Residue replacements in a nanobody against a Thermoplasmata endonuclease

Target endonuclease (possibly a single domain of it): MKGTYILLMFLNLDKSIRIGKLGDMQFRNGWYVYIGSALNSLEGRIKRHLRSEKNHHWHIDFFSDHAKIKNVFFKEGTVKEECNVAHSFLESFDMVPNFGCSDCSCKSHLYVGEKTSFESIIENLQFEEFLQ

Starting nanobody, numbered sequentially along the chain: QVQLQESGGGLVQAGGSLRLSCTYSGQTRGMPFSGWFRQAPGKERETVATISRRGAIMQYADAVKGRFTISRDNAKDTVYLEMNSLKPEDTAVYYCASWRGSPRDEENFNWGQGTQVTVSS

Structure prediction before any mutation:
Amino acid sequence: MKGTYILLMFLNLDKSIRIGKLGDMQFRNGWYVYIGSALNSLEGRIKRHLRSEKNHHWHIDFFSDHAKIKNVFFKEGTVKEECNVAHSFLESFDMVPNFGCSDCSCKSHLYVGEKTSFESIIENLQFEEFLQ
Amino acid sequence: QVQLQESGGGLVQAGGSLRLSCTYSGQTRGMPFSGWFRQAPGKERETVATISRRGAIMQYADAVKGRFTISRDNAKDTVYLEMNSLKPEDTAVYYCASWRGSPRDEENFNWGQGTQVTVSS
């Protein structure tokens, strides 16, 4: 099945993290959301992000070494909705520029903000929690 | 459109400190992405440091890591560059800039006029 997923993540300390070709970036502690999509398998993609050992291929792989995934949410559908979902976070939260944006017009797929504010948006978008 | 006014440049001895300020006007809600850039004589302008709209994400050039700190106070519409342990190689005109899109598109940046920083040995 294909669709869109959201990783709700927590970074417990300020960190300098090398994010592939984006270079070294300084991240403040706090709550982050990552928006991604899968063309073939939402479950497979989500399980890959939850593994503790993996090759670092995507920007999120570098970030997830330092930030803990607390919850995962998903919504079946077309991958075109990924940018619309990312837009729901753009106006209210700080963004990590160019994160995860190799092939889309979005400015970022990683946002930093408040847990309860993130949870409200995720609920309003009618995402389902992925139970592991 | 956002307009930028820089201050705080000057002459300082090597090992000294300076604080640059960039005050914004014309923004409607929330500050744009911001950064400091510098240009030494005979060299191309280079990125010094950048900061996200709310200050959660920062990047620094390798040459200034550990010595320079970018920060912002959005209640005052101001972005700062704290420069410590200054070296003669830091001598340049320093420009603040702002943007709302990708940082790769410098032609769409709003630029300040620049402020001279001179570090003597």

All structures and outcomes below are model-based predictions, and none has been tested by experiment.

The first design was S52→T in the binder's CDR2, where the serine hydrogen-bonded to target D94. The call for this replacement was that predicted binding went up. Threonine kept the hydrogen bond and also rested against D94, while binder R54 gained a salt bridge to the same aspartate and binder R53 lost its hydrogen bonds to the backbone of target L90 and F93. The added methyl probably improved the fit without giving up the hydroxyl. This design became the reference.

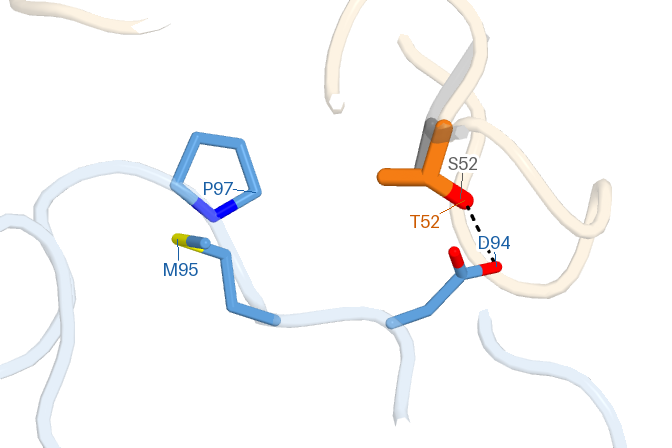
Binder S52→T near target D94, M95 and P97, with the old side chain in gray, the new one in orange and target residues in blue. Each close-up shows one of several predicted models, with close polar atoms joined by dashes; the text follows the consensus of the predictions, so the two can differ.

The binder was next changed by P32→F + F33→R in CDR1. P32 had only grazed target M95, whereas F33 lay against target M95 and P97. What followed for predicted binding was a large impairment. F32 found no lasting contact, R33 kept only P97, and binder R54 lost both its contact with target F93 and its salt bridge to D94. A charge may have been unwelcome beside these nonpolar residues, but neither replacement was tried alone.

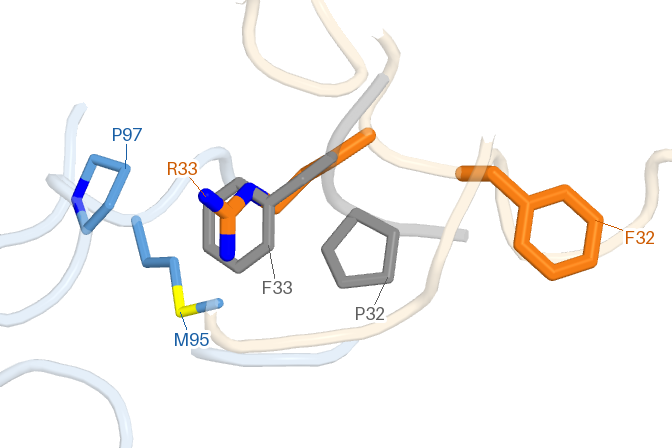
Binder P32→F + F33→R near target M95 and P97.

F33→I + G55→W replaced the ring lying against target M95 and P97, along with a CDR2 glycine whose backbone hydrogen-bonded to target D94. Once both were made, the modelled interaction was severely undermined. I33 still touched M95 and P97, and W55 kept the backbone bond while adding contact with target R28, though binder M58 no longer rested against target Q26. These contacts did not explain so large a loss, and it could not be assigned to either replacement.

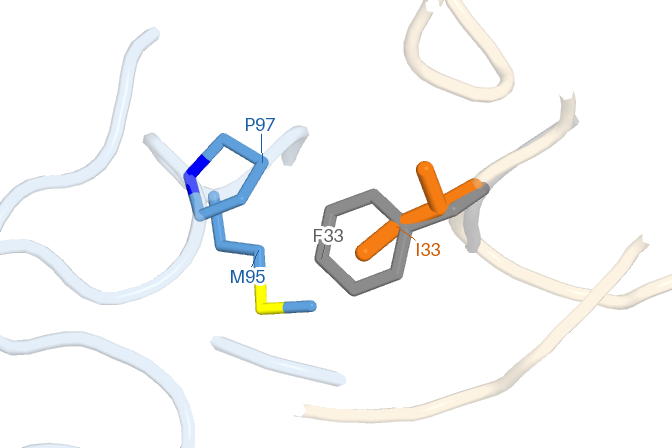
Binder F33→I near target M95 and P97.

F33→W alone enlarged the ring that faced target M95 and P97. Here predicted binding was sharply down. Tryptophan touched both residues, but the salt bridge from binder R54 to target D94 disappeared. The bulkier ring may have disturbed the neighbouring CDR2 loop.

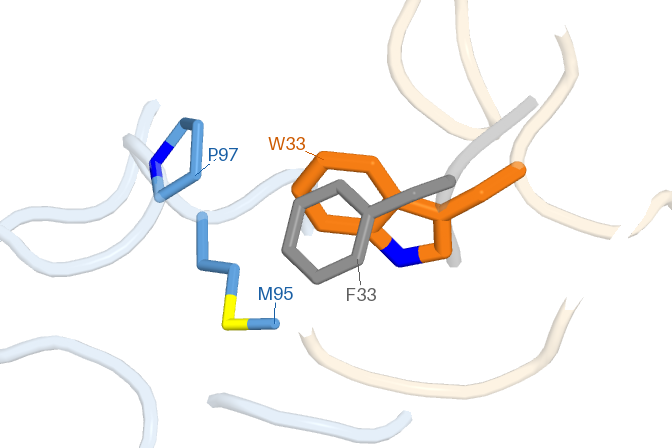
Binder F33→W near target M95 and P97.

Another design changed the binder by I57→N, at a CDR2 position that sat against target F27 and V96. The computed result was a large impairment. The variant could not be placed reliably on the target, so its contacts were unknown. A polar amide was probably a poor substitute for isoleucine on this hydrophobic patch.

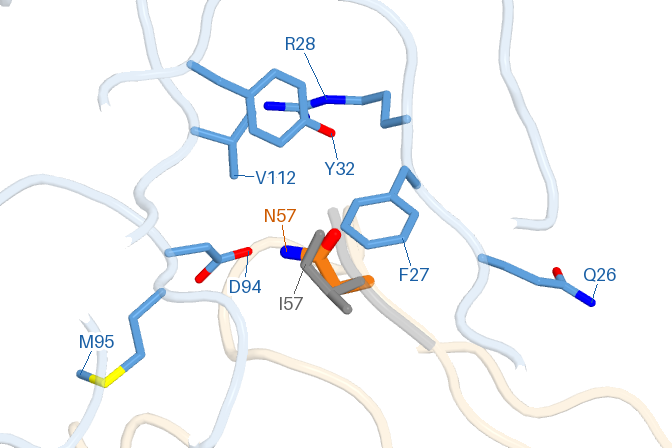
Binder I57→N overlaid on the reference pose, near target residues including F27, Y32 and V112.

T52→Y replaced the binder threonine that both touched and hydrogen-bonded to target D94. With tyrosine in place, the predicted interaction was greatly weakened, and no dependable binding arrangement emerged. Tyrosine carries its hydroxyl at the far end of a ring, which probably neither fitted the space nor reached D94 in the same way.

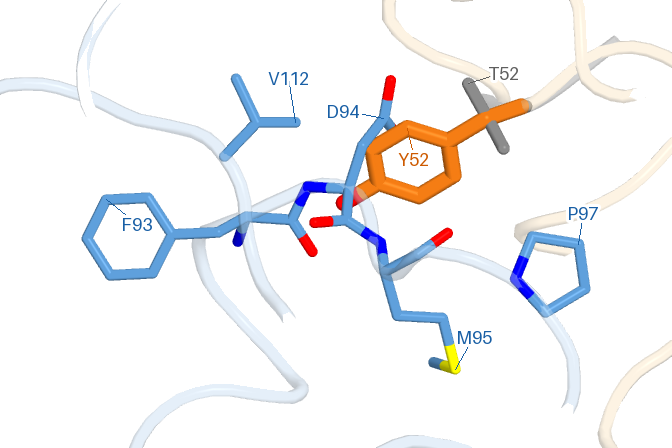
Binder T52→Y overlaid on the reference pose, near target residues including D94, M95 and P97.

G55→S added a small side chain where the binder's backbone hydrogen-bonded to target D94. Predicted binding was essentially flat. The backbone bond survived, although binder M58 lost its packing contact with target Q26. Serine seemed to be tolerated without offering anything new, and the reference kept glycine.

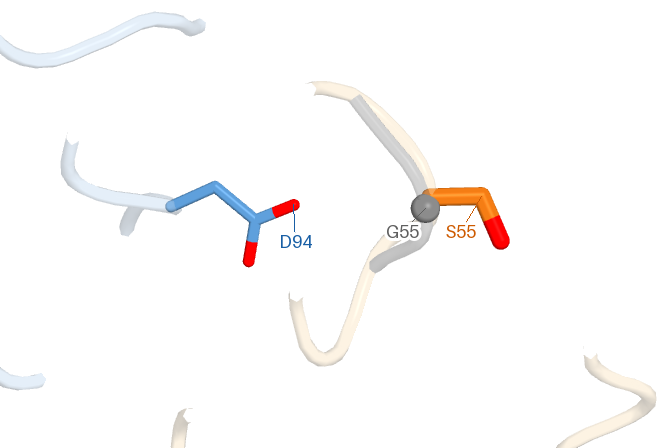
Binder G55→S near target D94.

The binder was then changed by A56→L. This CDR2 alanine nestled against target R28, D94 and V112, and its backbone hydrogen-bonded to the R28 backbone and to D94. A large impairment of binding was predicted. Leucine kept the hydrogen bonds and the contacts with R28 and V112 but no longer lay against D94, while binder I57 picked up target Y32. The branched side chain may have sat awkwardly, though these modest shifts hardly accounted for the size of the drop.

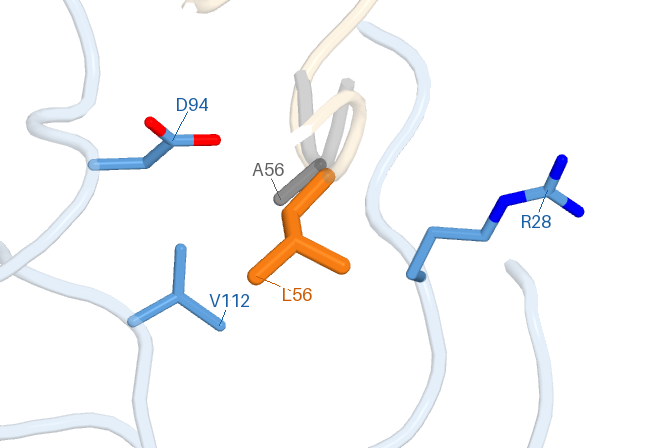
Binder A56→L near target R28, D94 and V112.

R54→D reversed a charge in CDR2. The arginine lay along target S92, F93 and D94, hydrogen-bonded to the E91 backbone, and held D94 through both its own backbone and a salt bridge. After the replacement, the modelled interaction was badly undermined, and the variant's placement was uncertain. Aspartate probably gave up the arginine's reach while bringing negative charge close to target D94 and E91.

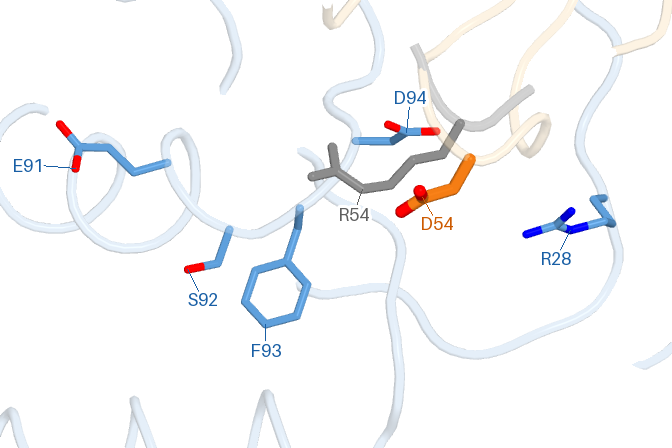
Binder R54→D with target R28, E91, S92, F93 and D94.

T52→N put an amide in place of the binder hydroxyl that bonded to target D94. The prediction was that binding fell steeply, with no trustworthy pose for the complex. Asparagine can also donate hydrogen bonds, so polarity alone did not appear sufficient. Taken with serine and tyrosine, this suggested that the position needed a hydroxyl on a short side chain.

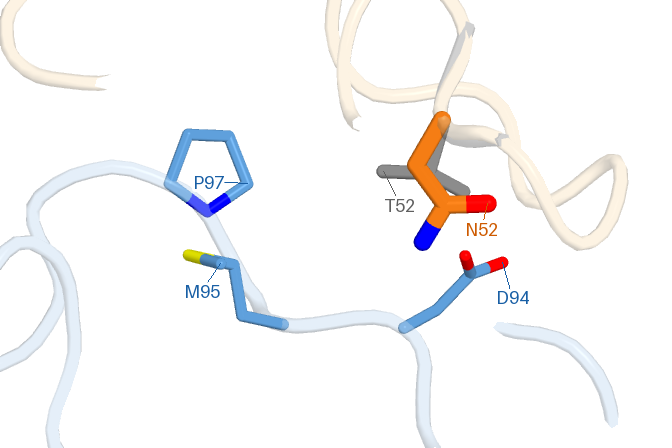
Binder T52→N overlaid on the reference pose, near target D94, M95 and P97.

I57→V shortened by one carbon the binder side chain resting on target F27 and V96. What followed for computed binding was an impairment, milder than with asparagine. Valine still reached both residues. Elsewhere, binder R53 gained a hydrogen bond to the target E91 backbone, and binder R54 lost its salt bridge to target D94. Isoleucine probably filled the hydrophobic patch more completely.

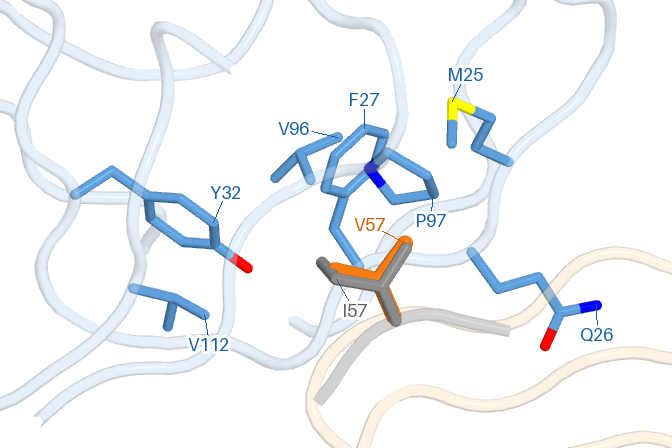
Binder I57→V near target residues including F27, V96, P97 and V112.

G101→W introduced a large side chain in CDR3, where the glycine had only brushed target K107. Once it was made, the predicted interaction was weakened. Tryptophan reached target L90, M95 and K107. In CDR2, T52 traded its packing against target D94 for P97, R53 gained a bond to the target L90 backbone, and R54 lost its salt bridge. The added contact surface may have come at the expense of the fit around D94.

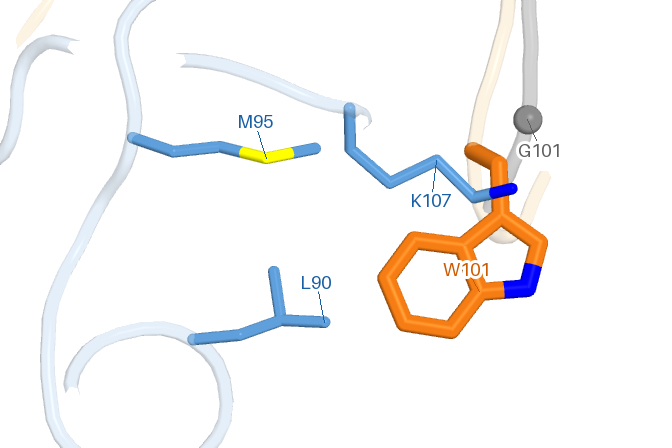
Binder G101→W near target L90, M95 and K107.

A56→F placed a ring where the binder's alanine met target R28, D94 and V112. Predicted binding stayed about level. Phenylalanine kept all of those contacts and the backbone hydrogen bonds. Size alone therefore did not explain the leucine result, and a flat ring may simply have fitted more easily. The reference kept alanine.

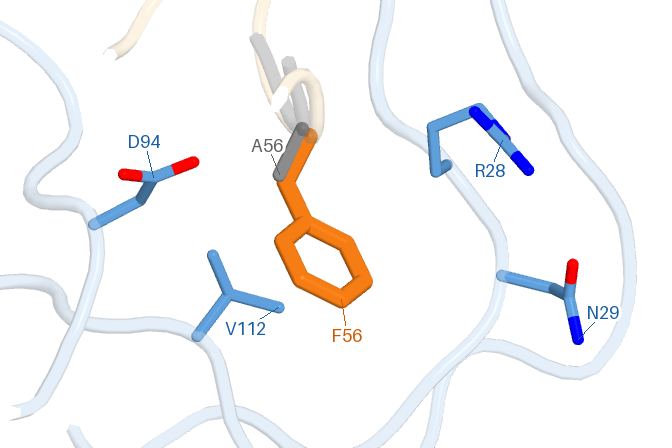
Binder A56→F near target R28, N29, D94 and V112.

The binder was changed by M31→L at a CDR1 position with no persistent target contact. No net effect on binding was predicted. Leucine also stayed clear of the target, which probably explained the indifference, and the replacement was not kept.

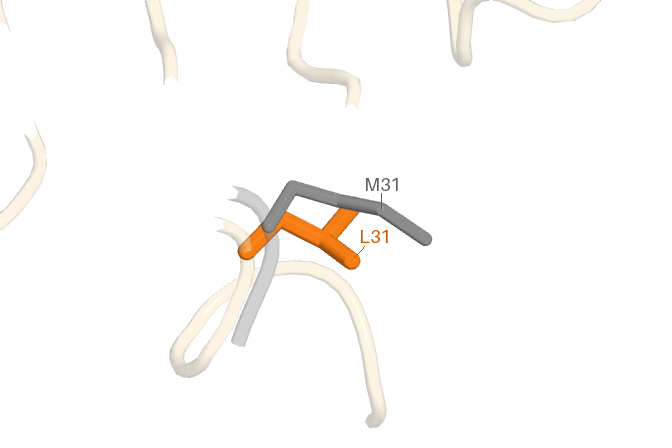
Binder M31→L, with no target residue near enough to be drawn.

P32→R replaced the CDR1 proline that lightly touched target M95. With this replacement, the modelled interaction was strengthened. Arginine lay against target L90 and M95 without forming a salt bridge. Its long, flexible stem probably supplied nonpolar contact that proline could not reach and that phenylalanine had not made in the earlier paired design. This design, carrying T52 and R32, became the reference.

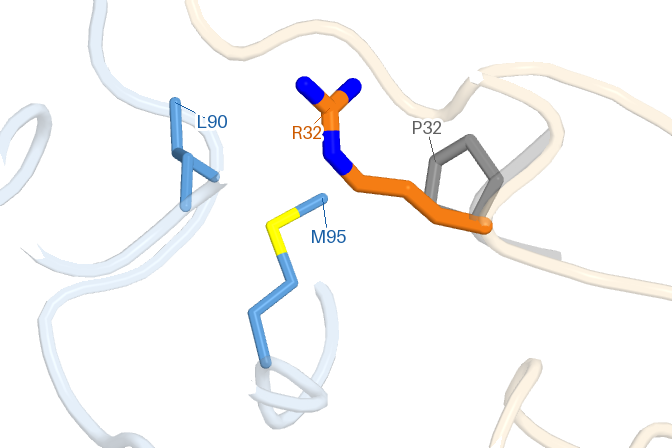
Binder P32→R near target L90 and M95.

A56→D put a carboxylate on the binder residue lying against target R28, D94 and V112. Predicted binding was far down, and the complex could not be modelled with confidence. Although R28 offered a positive partner, the nearby negative D94 and nonpolar V112 probably made this a poor place for an acid.

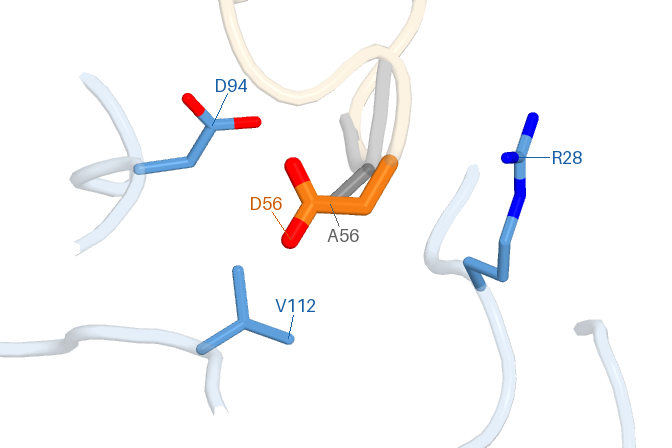
Binder A56→D overlaid on the reference pose, near target R28, D94 and V112.

The binder was next changed by F33→V + R53→L. F33 rested on target M95 and P97, while R53, in CDR2, bonded to target D94 through its backbone. What followed was a predicted enhancement of binding. V33 only skimmed M95 and P97, and L53 kept the backbone bond. Binder T52 gained contact with P97, and binder M58 lost its packing against target Q26. A smaller residue at 33 may have let CDR2 settle closer, but the replacements were not separated, so neither could take the credit. Both entered the reference.

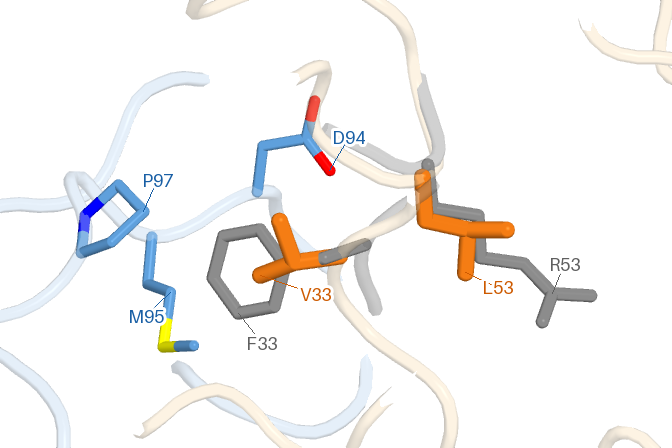
Binder F33→V + R53→L near target D94, M95 and P97.

A56→D was then made on this new reference, where the alanine still touched target R28, D94 and V112. The predicted interaction was again undermined, though less severely. This time the aspartate kept the alanine's contacts and formed a salt bridge with R28, but it also sat close to the like charge of D94. That repulsion probably outweighed the new ion pair.

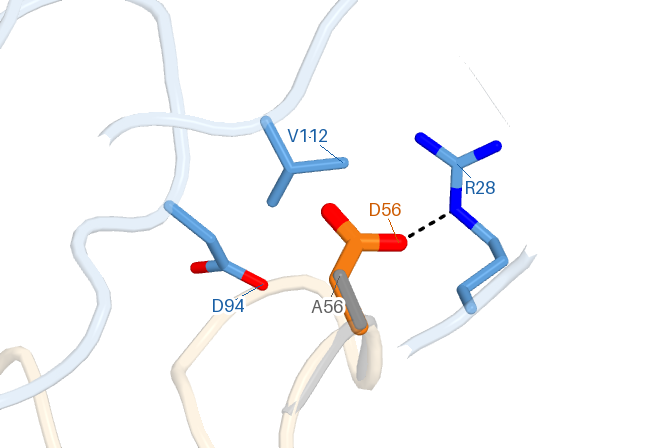
Binder A56→D near target R28, D94 and V112.

The best design overall carried P32→R + F33→V + S52→T + R53→L. It was predicted to bind far better than the starting nanobody, and its interface was modelled with confidence.

Final sequence: QVQLQESGGGLVQAGGSLRLSCTYSGQTRGMRVSGWFRQAPGKERETVATITLRGAIMQYADAVKGRFTISRDNAKDTVYLEMNSLKPEDTAVYYCASWRGSPRDEENFNWGQGTQVTVSS

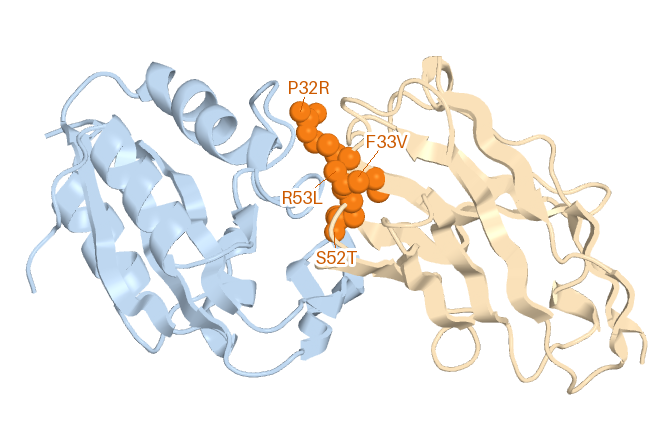
The whole final complex, with the target in pale blue, the binder in pale orange and side chains that differ from the start as orange spheres.

The predictions favored a binder whose CDR2 closed around target D94, with a side-chain hydrogen bond from position 52 and backbone bonds from 53 through 56. Position 52 needed a short hydroxyl side chain, preferably threonine. Position 54 favored arginine, whose salt bridge to D94 was missing in several designs predicted to be weaker. Glycine or serine suited 55, and alanine or phenylalanine suited 56. Position 57 favored isoleucine against target F27 and V96. The backbones of binder 56 and 58 paired with those of target R28 and Q26, and the final model also held salt bridges from binder R29 to target E91 and from binder K65 to target D24, which no replacement probed.

In CDR1, the predictions favored arginine at 32, lying across target L90 and M95, and supported valine at 33 together with leucine at 53 in CDR2. They argued against aspartate at 54 or 56, tyrosine or asparagine at 52, leucine at 56, a shorter or polar residue at 57, and tryptophan at 33 or 101. Extra contact elsewhere did not appear to repay a poorer fit around target D94.